# Mutating an antibody against a galactose oxidase early set domain

The surface covered by this antibody Fv combined hydrophobic side chains on β-strands with neighbouring loops rich in serine, threonine and proline. It belonged to a galactose oxidase early set domain-containing protein from an unclassified Streptomyces. All structures and outcomes here were computed, so they remain predictions unchecked by experiment.

Target sequence: MSGVPRAAQRYASTFQVATTTPGRVSKAVLVAPITSTHSVDTSQRRLELPIASRSGNNLVLRTPQSAKDAPPGFYMVFLLDDKGVPSTAQWVQLSPGA

Starting antibody: VH: QVQLQQSRAELARPGASVKMSCKASGYTFTDSFIQWVKQRPGQALEWIGYINPEDGSTKNNQKFKDKATLTADKSSSTAYMQLSSLTSDDSAVYYCARMYPEDVYWGQGTTLTVSS VL: DIVLTQSPAILSVTPGDSVSLSCRASQSVFVMLHWYQQRSHESPRLLITYFNALASGIPSRFSGNGSGTDFTLNINSVETEDFGMYFCQQLDDSVFTFGGGTKLEIK

Predicted starting complex, target first:
Amino acid sequence: MSGVPRAAQRYASTFQVATTTPGRVSKAVLVAPITSTHSVDTSQRRLELPIASRSGNNLVLRTPQSAKDAPPGFYMVFLLDDKGVPSTAQWVQLSPGA
Amino acid sequence: QVQLQQSRAELARPGASVKMSCKASGYTFTDSFIQWVKQRPGQALEWIGYINPEDGSTKNNQKFKDKATLTADKSSSTAYMQLSSLTSDDSAVYYCARMYPEDVYWGQGTTLTVSS
Amino acid sequence: DIVLTQSPAILSVTPGDSVSLSCRASQSVFVMLHWYQQRSHESPRLLITYFNALASGIPSRFSGNGSGTDFTLNINSVETEDFGMYFCQQLDDSVFTFGGGTKLEIK
Repeated sequence: MSGVPRAAQRYASTFQVATTTPGRVSKAVLVAPITSTHSVDTSQRRLELPIASRSGNNLVLRTPQSAKDAPPGFYMVFLLDDKGVPSTAQWVQLSPGA
Repeated sequence: QVQLQQSRAELARPGASVKMSCKASGYTFTDSFIQWVKQRPGQALEWIGYINPEDGSTKNNQKFKDKATLTADKSSSTAYMQLSSLTSDDSAVYYCARMYPEDVYWGQGTTLTVSS
Repeated sequence: DIVLTQSPAILSVTPGDSVSLSCRASQSVFVMLHWYQQRSHESPRLLITYFNALASGIPSRFSGNGSGTDFTLNINSVETEDFGMYFCQQLDDSVFTFGGGTKLEIK
């Protein structure tokens, strides 16, 4: 990170992401950054996050159930429209629960 | 602040080997991959490979498999690249760069000249 | 290996012009593309991460768009410090290839 800390999100939970067009978002995708893009298995670099709700200028997304689905660390969230066009990334940190 | 300080310019003869260094400071050395990049005068950037300083694992461009060897020393926070069996085609500037999730920080480069 | 083709090879402009530089990948790299600037006799400098996110400290006249195979770097109102080389790099394959570069030069 460029020196700015980001709030950690827990597994098996929810979090908000900003979007001006929540009704146009068809998918939310969690993408591992450079440190995990060295694998030839691209399915391990991307994970779809369920959309729990849509309202106003926000979406509520579900985090992965456990670290087995996505290891702790920093990730990018991309919001895709119905043609698969991605938004700018929003960064999130996944941390083990307390 | 993050710094990558690369070793001094090298002059070598064909057939020799050189080992360049890339000393990191201003961050935890083992939290980021270090990539190495070649650039001949007036030409494009060419990716050589990266090293994970945490466990020493590497990935190399197949073109450089027998040319470049990447290592790292945790105790000195220094990454190294050794170039072997030098030819004039190896004359270039070589960069190291720290690969962090949102940023890439570059060293100043090491110039290698191979001449007979 | 994924081939990145940058065009044009040379772009001659007057300060104040707005320009677009192209980077085309031989196969989809999704969002995994960085843009760099390199001024004469300097190390590369990160401009854009992950196709369209502006790197820290980079002026807002720079922007990126595209995805998949076709990517564009835009410079609105070119300033004199913007002349130099521009490279794209893909990070989706195990070999992180660069494009051949576009030289932005004063007309």

Numbering runs sequentially along each chain. Antibody residues are marked VH or VL, and the residues they contact are the target's. Each step was made on, and compared with, the working design, the best one so far.

## Step 1: VH Asp103Glu, VL Phe30Leu and Asp93Ser

VH Asp103 hydrogen-bonded to Ser2, VL Phe30 lay against Arg46 and Leu80, and VL Asp93 had no steady contact. Predicted binding was far weaker after these mutations, which were discarded. No reliable complex emerged, leaving the cause unclear.

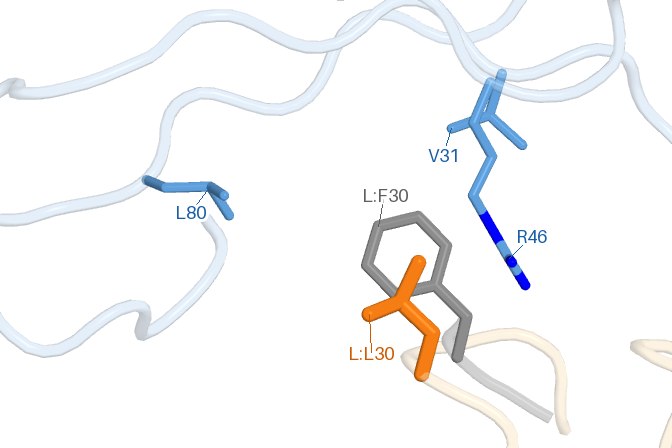
VL Phe30Leu near Val31, Arg46 and Leu80, with the old side chain gray, the new one orange and target residues blue. Only one of the repeated predictions is pictured each time, with dashes for its possible hydrogen bonds; the discussion ignores those that don't recur across predictions.

## Step 2: VH Met99Asp and VL Asp92Tyr

VH Met99 touched Ile34, while VL Asp92 held Arg45 through a salt bridge and a backbone hydrogen bond. The pair brought a large predicted loss and was dropped. The antibody could not be placed confidently. Removing a charge beside arginine, or adding one beside isoleucine, could each have been costly.

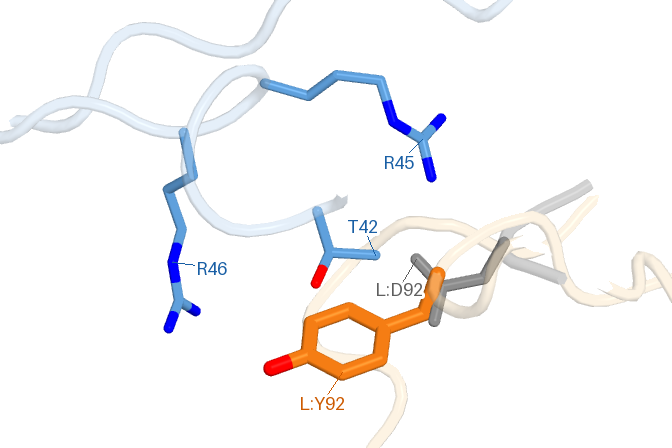
VL Asp92Tyr near Thr42, Arg45 and Arg46.

## Step 3: VH Pro101Gly and VL Asn52Ile

VH Pro101 rested on Pro33 and Trp91, and VL Asn52 hydrogen-bonded to Thr88. The modelled interaction got weaker, so neither mutation was kept. VH Gly101 made a backbone hydrogen bond to Thr35 but lost the proline's packing. VL Ile52 still touched Thr88 but had no polar group for its hydroxyl. Either loss may have mattered.

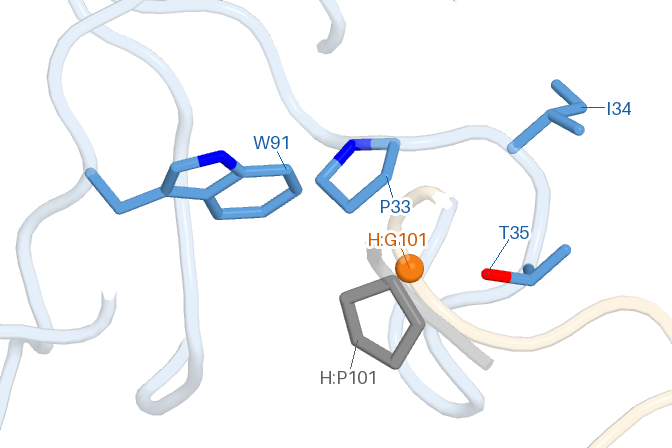
VH Pro101Gly near Pro33, Ile34, Thr35 and Trp91.

## Step 4: VH Tyr50Ser and Tyr100Asp

VH Tyr50 had no steady contact, and VH Tyr100 only grazed Ile34. Replacing both was predicted to be neutral, and the starting design stayed. New hydrogen bonds ran from the backbone of VH Asp100 to Thr35 and from those of VH Thr30 and Asp31 to Thr37, yet brought no clear benefit.

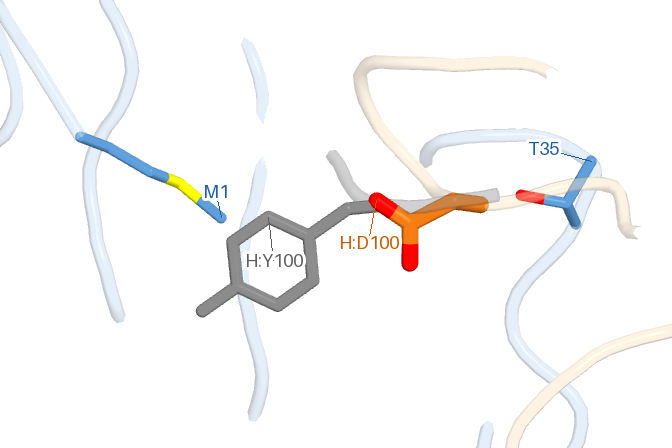
VH Tyr100Asp near Met1 and Thr35.

## Step 5: VH Ser32Gly and Asn52Asp, VL Asp92Glu

VH Ser32 and Asn52 lacked steady contacts, while VL Asp92 paired with Arg45. Predicted affinity was higher, and all three mutations entered the working design. VL Glu92 kept the bonds to Arg45 and added a salt bridge to Arg46, plausibly through its longer reach. VH Asp52 hydrogen-bonded to Thr37, and VH Gly32 brushed Thr35. Their separate contributions were unresolved.

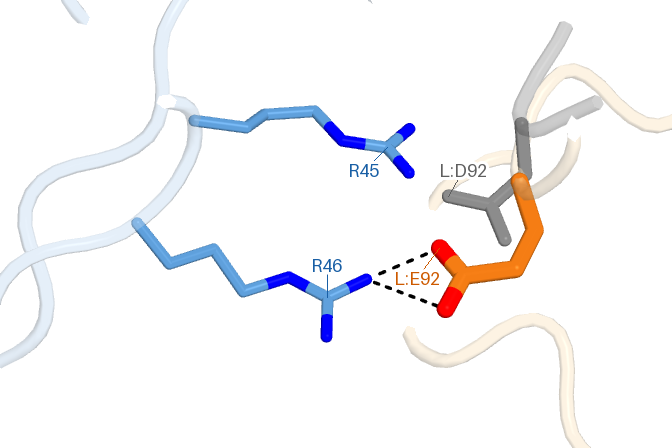
VL Asp92Glu near Arg45 and Arg46.

## Step 6: VH Gly32Ala and Glu102Ala, VL Val31Ile

VH Gly32 lay near Thr35, VH Glu102 touched and hydrogen-bonded to Trp91, and VL Val31 sat against Phe78 and Pro86. This set was predicted to be strongly deleterious and was rejected. No dependable binding mode was found. The added bulk at VH 32 or VL 31 might have crowded the interface.

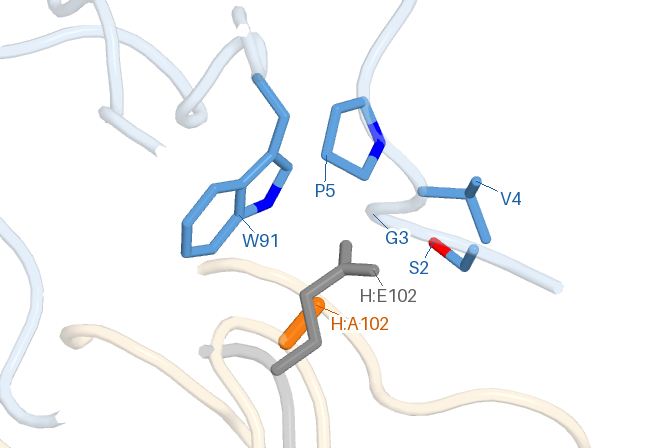
VH Glu102Ala near Ser2, Val4, Pro5 and Trp91.

## Step 7: VH Met99Asn, VL Tyr50Met and Glu92Tyr

VH Met99 skimmed Ile34 and Thr35, and VL Glu92 bridged Arg45 and Arg46. VL Tyr50 lay on Pro33, Met76 and Trp91 and hydrogen-bonded to the Ile34 backbone. Predicted binding became much weaker, leaving the working design unchanged. The complex was too uncertain to interpret, although methionine cannot replace the tyrosine hydroxyl, nor tyrosine the glutamate charge.

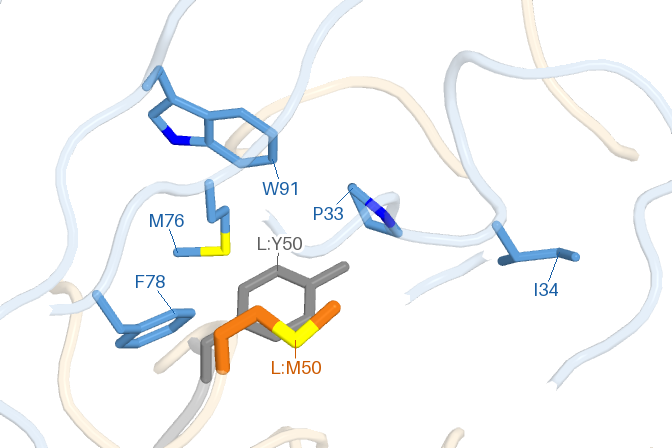
VL Tyr50Met near Pro33, Ile34, Met76, Phe78 and Trp91.

## Step 8: VH Pro101Thr, VL Phe30Trp and Leu91Asp

VH Pro101 contacted Pro33, Thr35 and Trp91, and VL Phe30 contacted Arg46 and Leu80. VL Leu91 touched Ile34, with its backbone bonded to Arg45. The result was a predicted loss, and the set was discarded.

The antibody shifted. VH Thr101 met Phe74 and Trp91, while VL Trp30 traded Leu80 for Val29 and Val31. VL Asp91 left Ile34, VL Tyr50 lost its hydrogen bond, and VL Glu92 lost its salt bridge to Arg45. The larger ring or the new charge may have unsettled the fit.

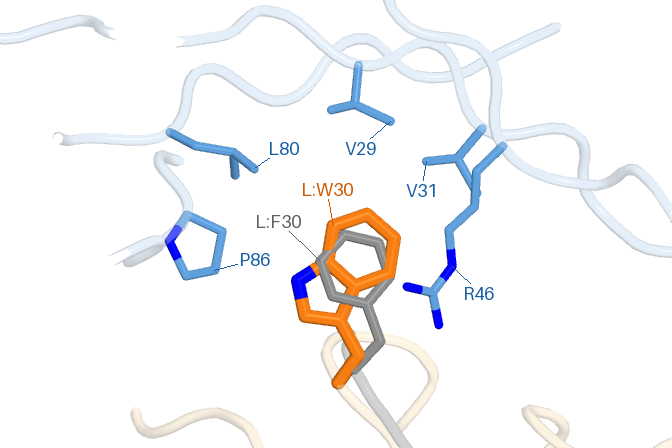
VL Phe30Trp near Val29, Val31, Arg46, Leu80 and Pro86.

## Step 9: VH Pro101Leu, VL Asn52Asp and Ala53Met

VH Pro101 still sat on Pro33, Thr35 and Trp91. VL Asn52 hydrogen-bonded to Thr88, which VL Ala53 only grazed. The modelled interaction got stronger, and all three mutations were carried forward.

VH Leu101 reached Ser36, Phe74 and Trp91, and its backbone bonded to Thr35. VL Asp52 preserved the Thr88 bond, and VL Met53 reached Ala89. The longer hydrophobic side chains probably covered more surface, outweighing the lost contacts of Trp91 with VL Tyr50 and its lost hydrogen bond with VH Glu102.

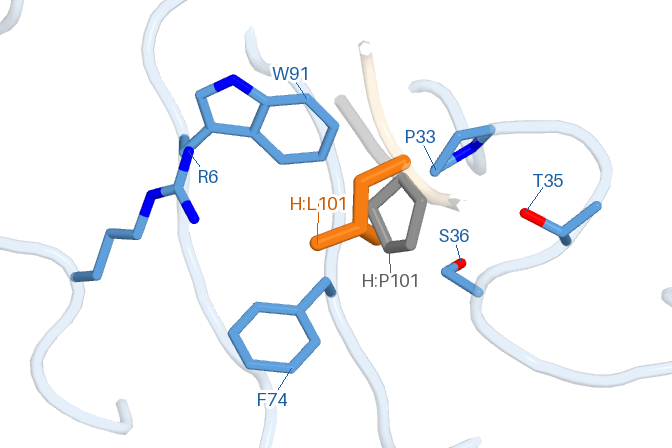
VH Pro101Leu near Pro33, Thr35, Ser36, Phe74 and Trp91.

## Step 10: VH Leu101Gly and Glu102Ser

VH Leu101 lay against Ser36, Phe74 and Trp91, and VH Glu102 also touched Trp91. With both shortened, predicted affinity was lower, so the working design stood. VH Ser102 kept its contact, but VH Gly101 merely skimmed Pro33, Thr35 and Trp91. As in step 3, glycine probably left this hydrophobic patch underfilled.

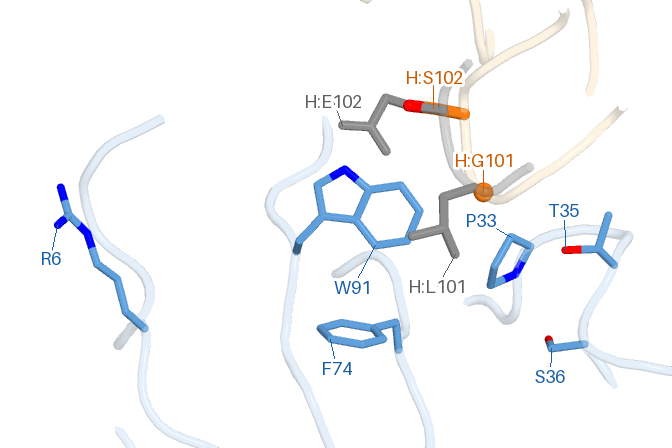
VH Leu101Gly and Glu102Ser near Pro33, Thr35, Ser36, Phe74 and Trp91.

## Step 11: VL Phe51Trp and Phe96Ala

VL Phe51 covered Phe78, Pro86 and Ser87, while VL Phe96 touched Ile34. These mutations were predicted to be deleterious and were not kept. VL Trp51 gained a hydrogen bond to the Ser87 backbone but left Phe78, and VL Ala96 had no steady contact. The lost hydrophobic packing may have outweighed the new bond.

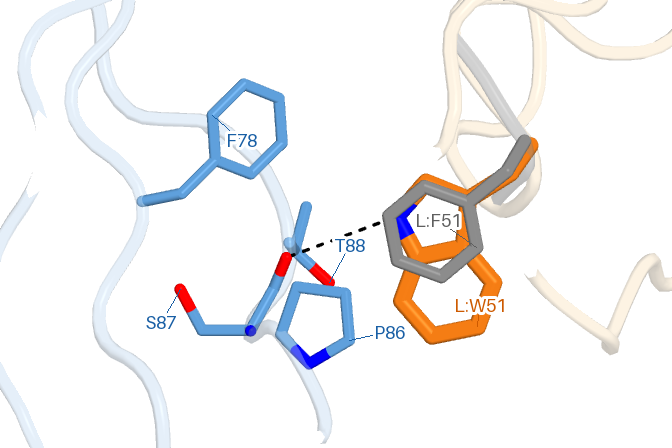
VL Phe51Trp near Phe78, Pro86, Ser87 and Thr88.

## Step 12: VH Thr30Ile and Phe33Leu

VH Thr30 had no steady contact, and VH Phe33 rested on Thr35. Predicted binding was far weaker, and the pair was set aside. The VH Ile30 backbone bonded to Ser36, VH Leu33 moved to Ile34, and the VH Leu101 backbone switched from Thr35 to Ile34. These contacts did not explain so large a loss.

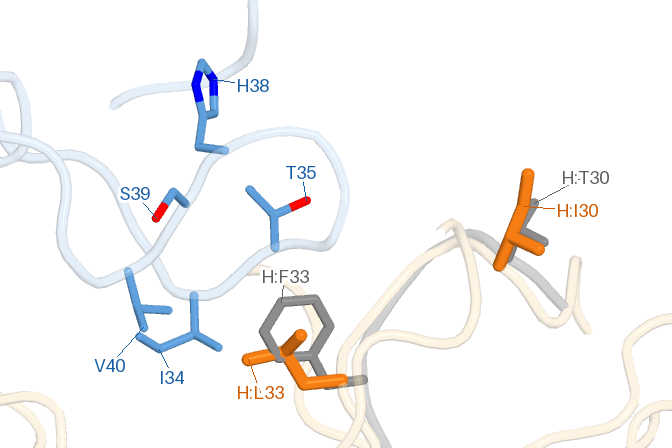
VH Phe33Leu and Thr30Ile near Ile34, Thr35, His38, Ser39 and Val40.

## Step 13: VH Phe33Leu and Glu102Ala

VH Phe33 rested on Thr35, and VH Glu102 touched Trp91 without a hydrogen bond. This combination gave a predicted gain and became the working design.

VH Leu33 lay along Ile34, Ser36 and Thr37, and VH Ala102 retained Trp91. VH Gly32 formed a backbone-to-backbone bond with Thr35, while VH Tyr50 and Asp52 met Thr37 and Ser36, respectively. VL Phe96 left Ile34. The smaller leucine may have let this target segment settle closer, but only in a suitable context: each mutation had earlier appeared in a set with a large predicted loss.

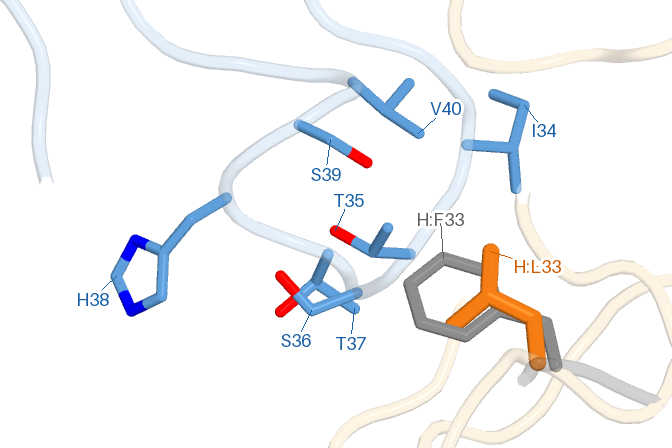
VH Phe33Leu near Ile34, Thr35, Ser36, Thr37 and Val40.

## Step 14: VH Ser57Leu and VL Tyr50Met

VH Ser57 hydrogen-bonded to Thr37. VL Tyr50 lay on Pro33 and Met76 and bonded to the Ile34 backbone. The modelled interaction weakened, and both mutations were dropped. VH Leu57 only brushed Thr37, VL Met50 touched Met76 and Phe78, and VL Glu92 lost its salt bridge to Arg45. Each mutation removed a hydrogen-bonding hydroxyl, which greasy contacts apparently could not replace.

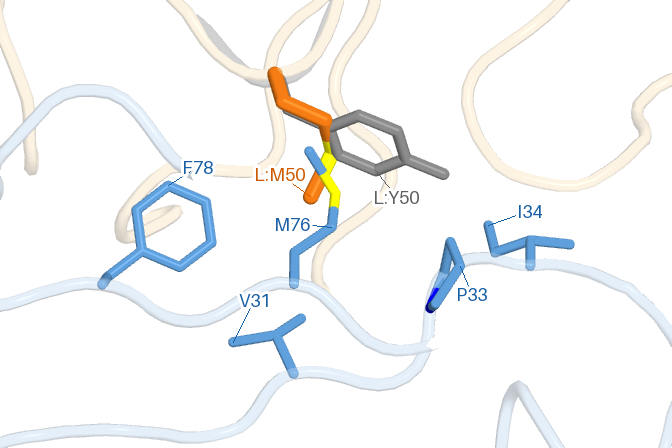
VL Tyr50Met near Val31, Pro33, Ile34, Met76 and Phe78.

## Step 15: VL Phe30Asn, Leu91Met and Glu92Tyr

VL Phe30 contacted Arg46 and Leu80, VL Leu91 touched Ile34, and VL Glu92 bridged both arginines. Predicted affinity was much lower, and the set was rejected. No trustworthy complex formed, as with every variant carrying VL Tyr92. That pattern suggested a need for the acid, although this mutation was never tested alone.

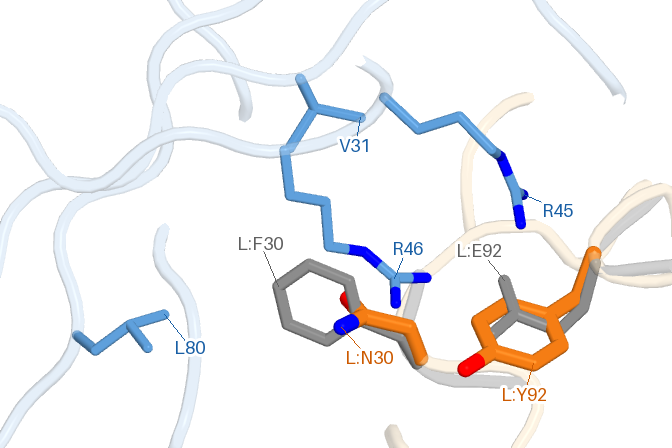
VL Phe30Asn and Glu92Tyr near Val31, Arg45, Arg46 and Leu80, with the variant overlaid on the earlier design's pose.

## The final design

The design from step 13 was the best overall, with a confidently modelled interface and far stronger predicted binding than the start. It carried VH Ser32Gly, Phe33Leu, Asn52Asp, Pro101Leu and Glu102Ala, plus VL Asn52Asp, Ala53Met and Asp92Glu.

Final antibody: VH: QVQLQQSRAELARPGASVKMSCKASGYTFTDGLIQWVKQRPGQALEWIGYIDPEDGSTKNNQKFKDKATLTADKSSSTAYMQLSSLTSDDSAVYYCARMYLADVYWGQGTTLTVSS VL: DIVLTQSPAILSVTPGDSVSLSCRASQSVFVMLHWYQQRSHESPRLLITYFDMLASGIPSRFSGNGSGTDFTLNINSVETEDFGMYFCQQLEDSVFTFGGGTKLEIK

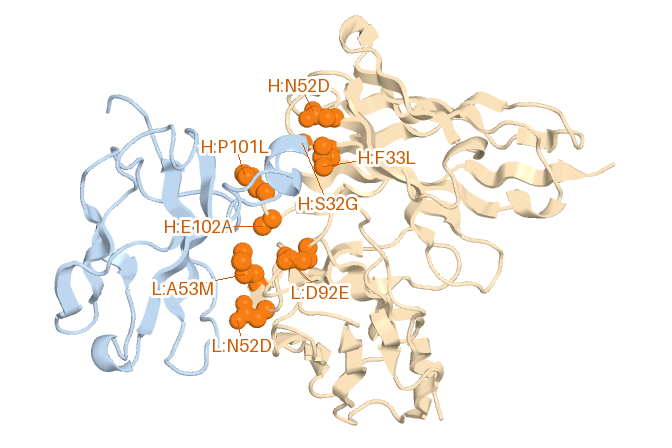
The whole final complex, with the target pale blue, the antibody pale orange and side chains that differ from the start as orange spheres.

## What this target wants

Because mutations came in groups, these preferences are inferences. The predictions favored hydrophobic cover over the strands: VH Leu101 on Phe74 and Trp91, VL Met53 on Trp91, VL Val31 and Phe51 on Phe78 and Pro86, and VL Phe30 on Arg46 and Leu80.

Along the target's stretch from Pro33 to Thr37, they favored close packing from VH Leu33 and VL Leu91, backbone bonds from VH Gly32 and Leu101, and polar side chains at VH Asp52, VH Ser57 and VL Tyr50. Thr88 suited a hydrogen-bonding partner such as VL Asp52, and Arg45 and Arg46 suited an acid long enough to reach both, VL Glu92.

The predictions disfavored sets that put tyrosine at VL 92, glycine or threonine at VH 101, methionine at VL 50 or a polar residue at VH 99, and those that replaced VL Phe30.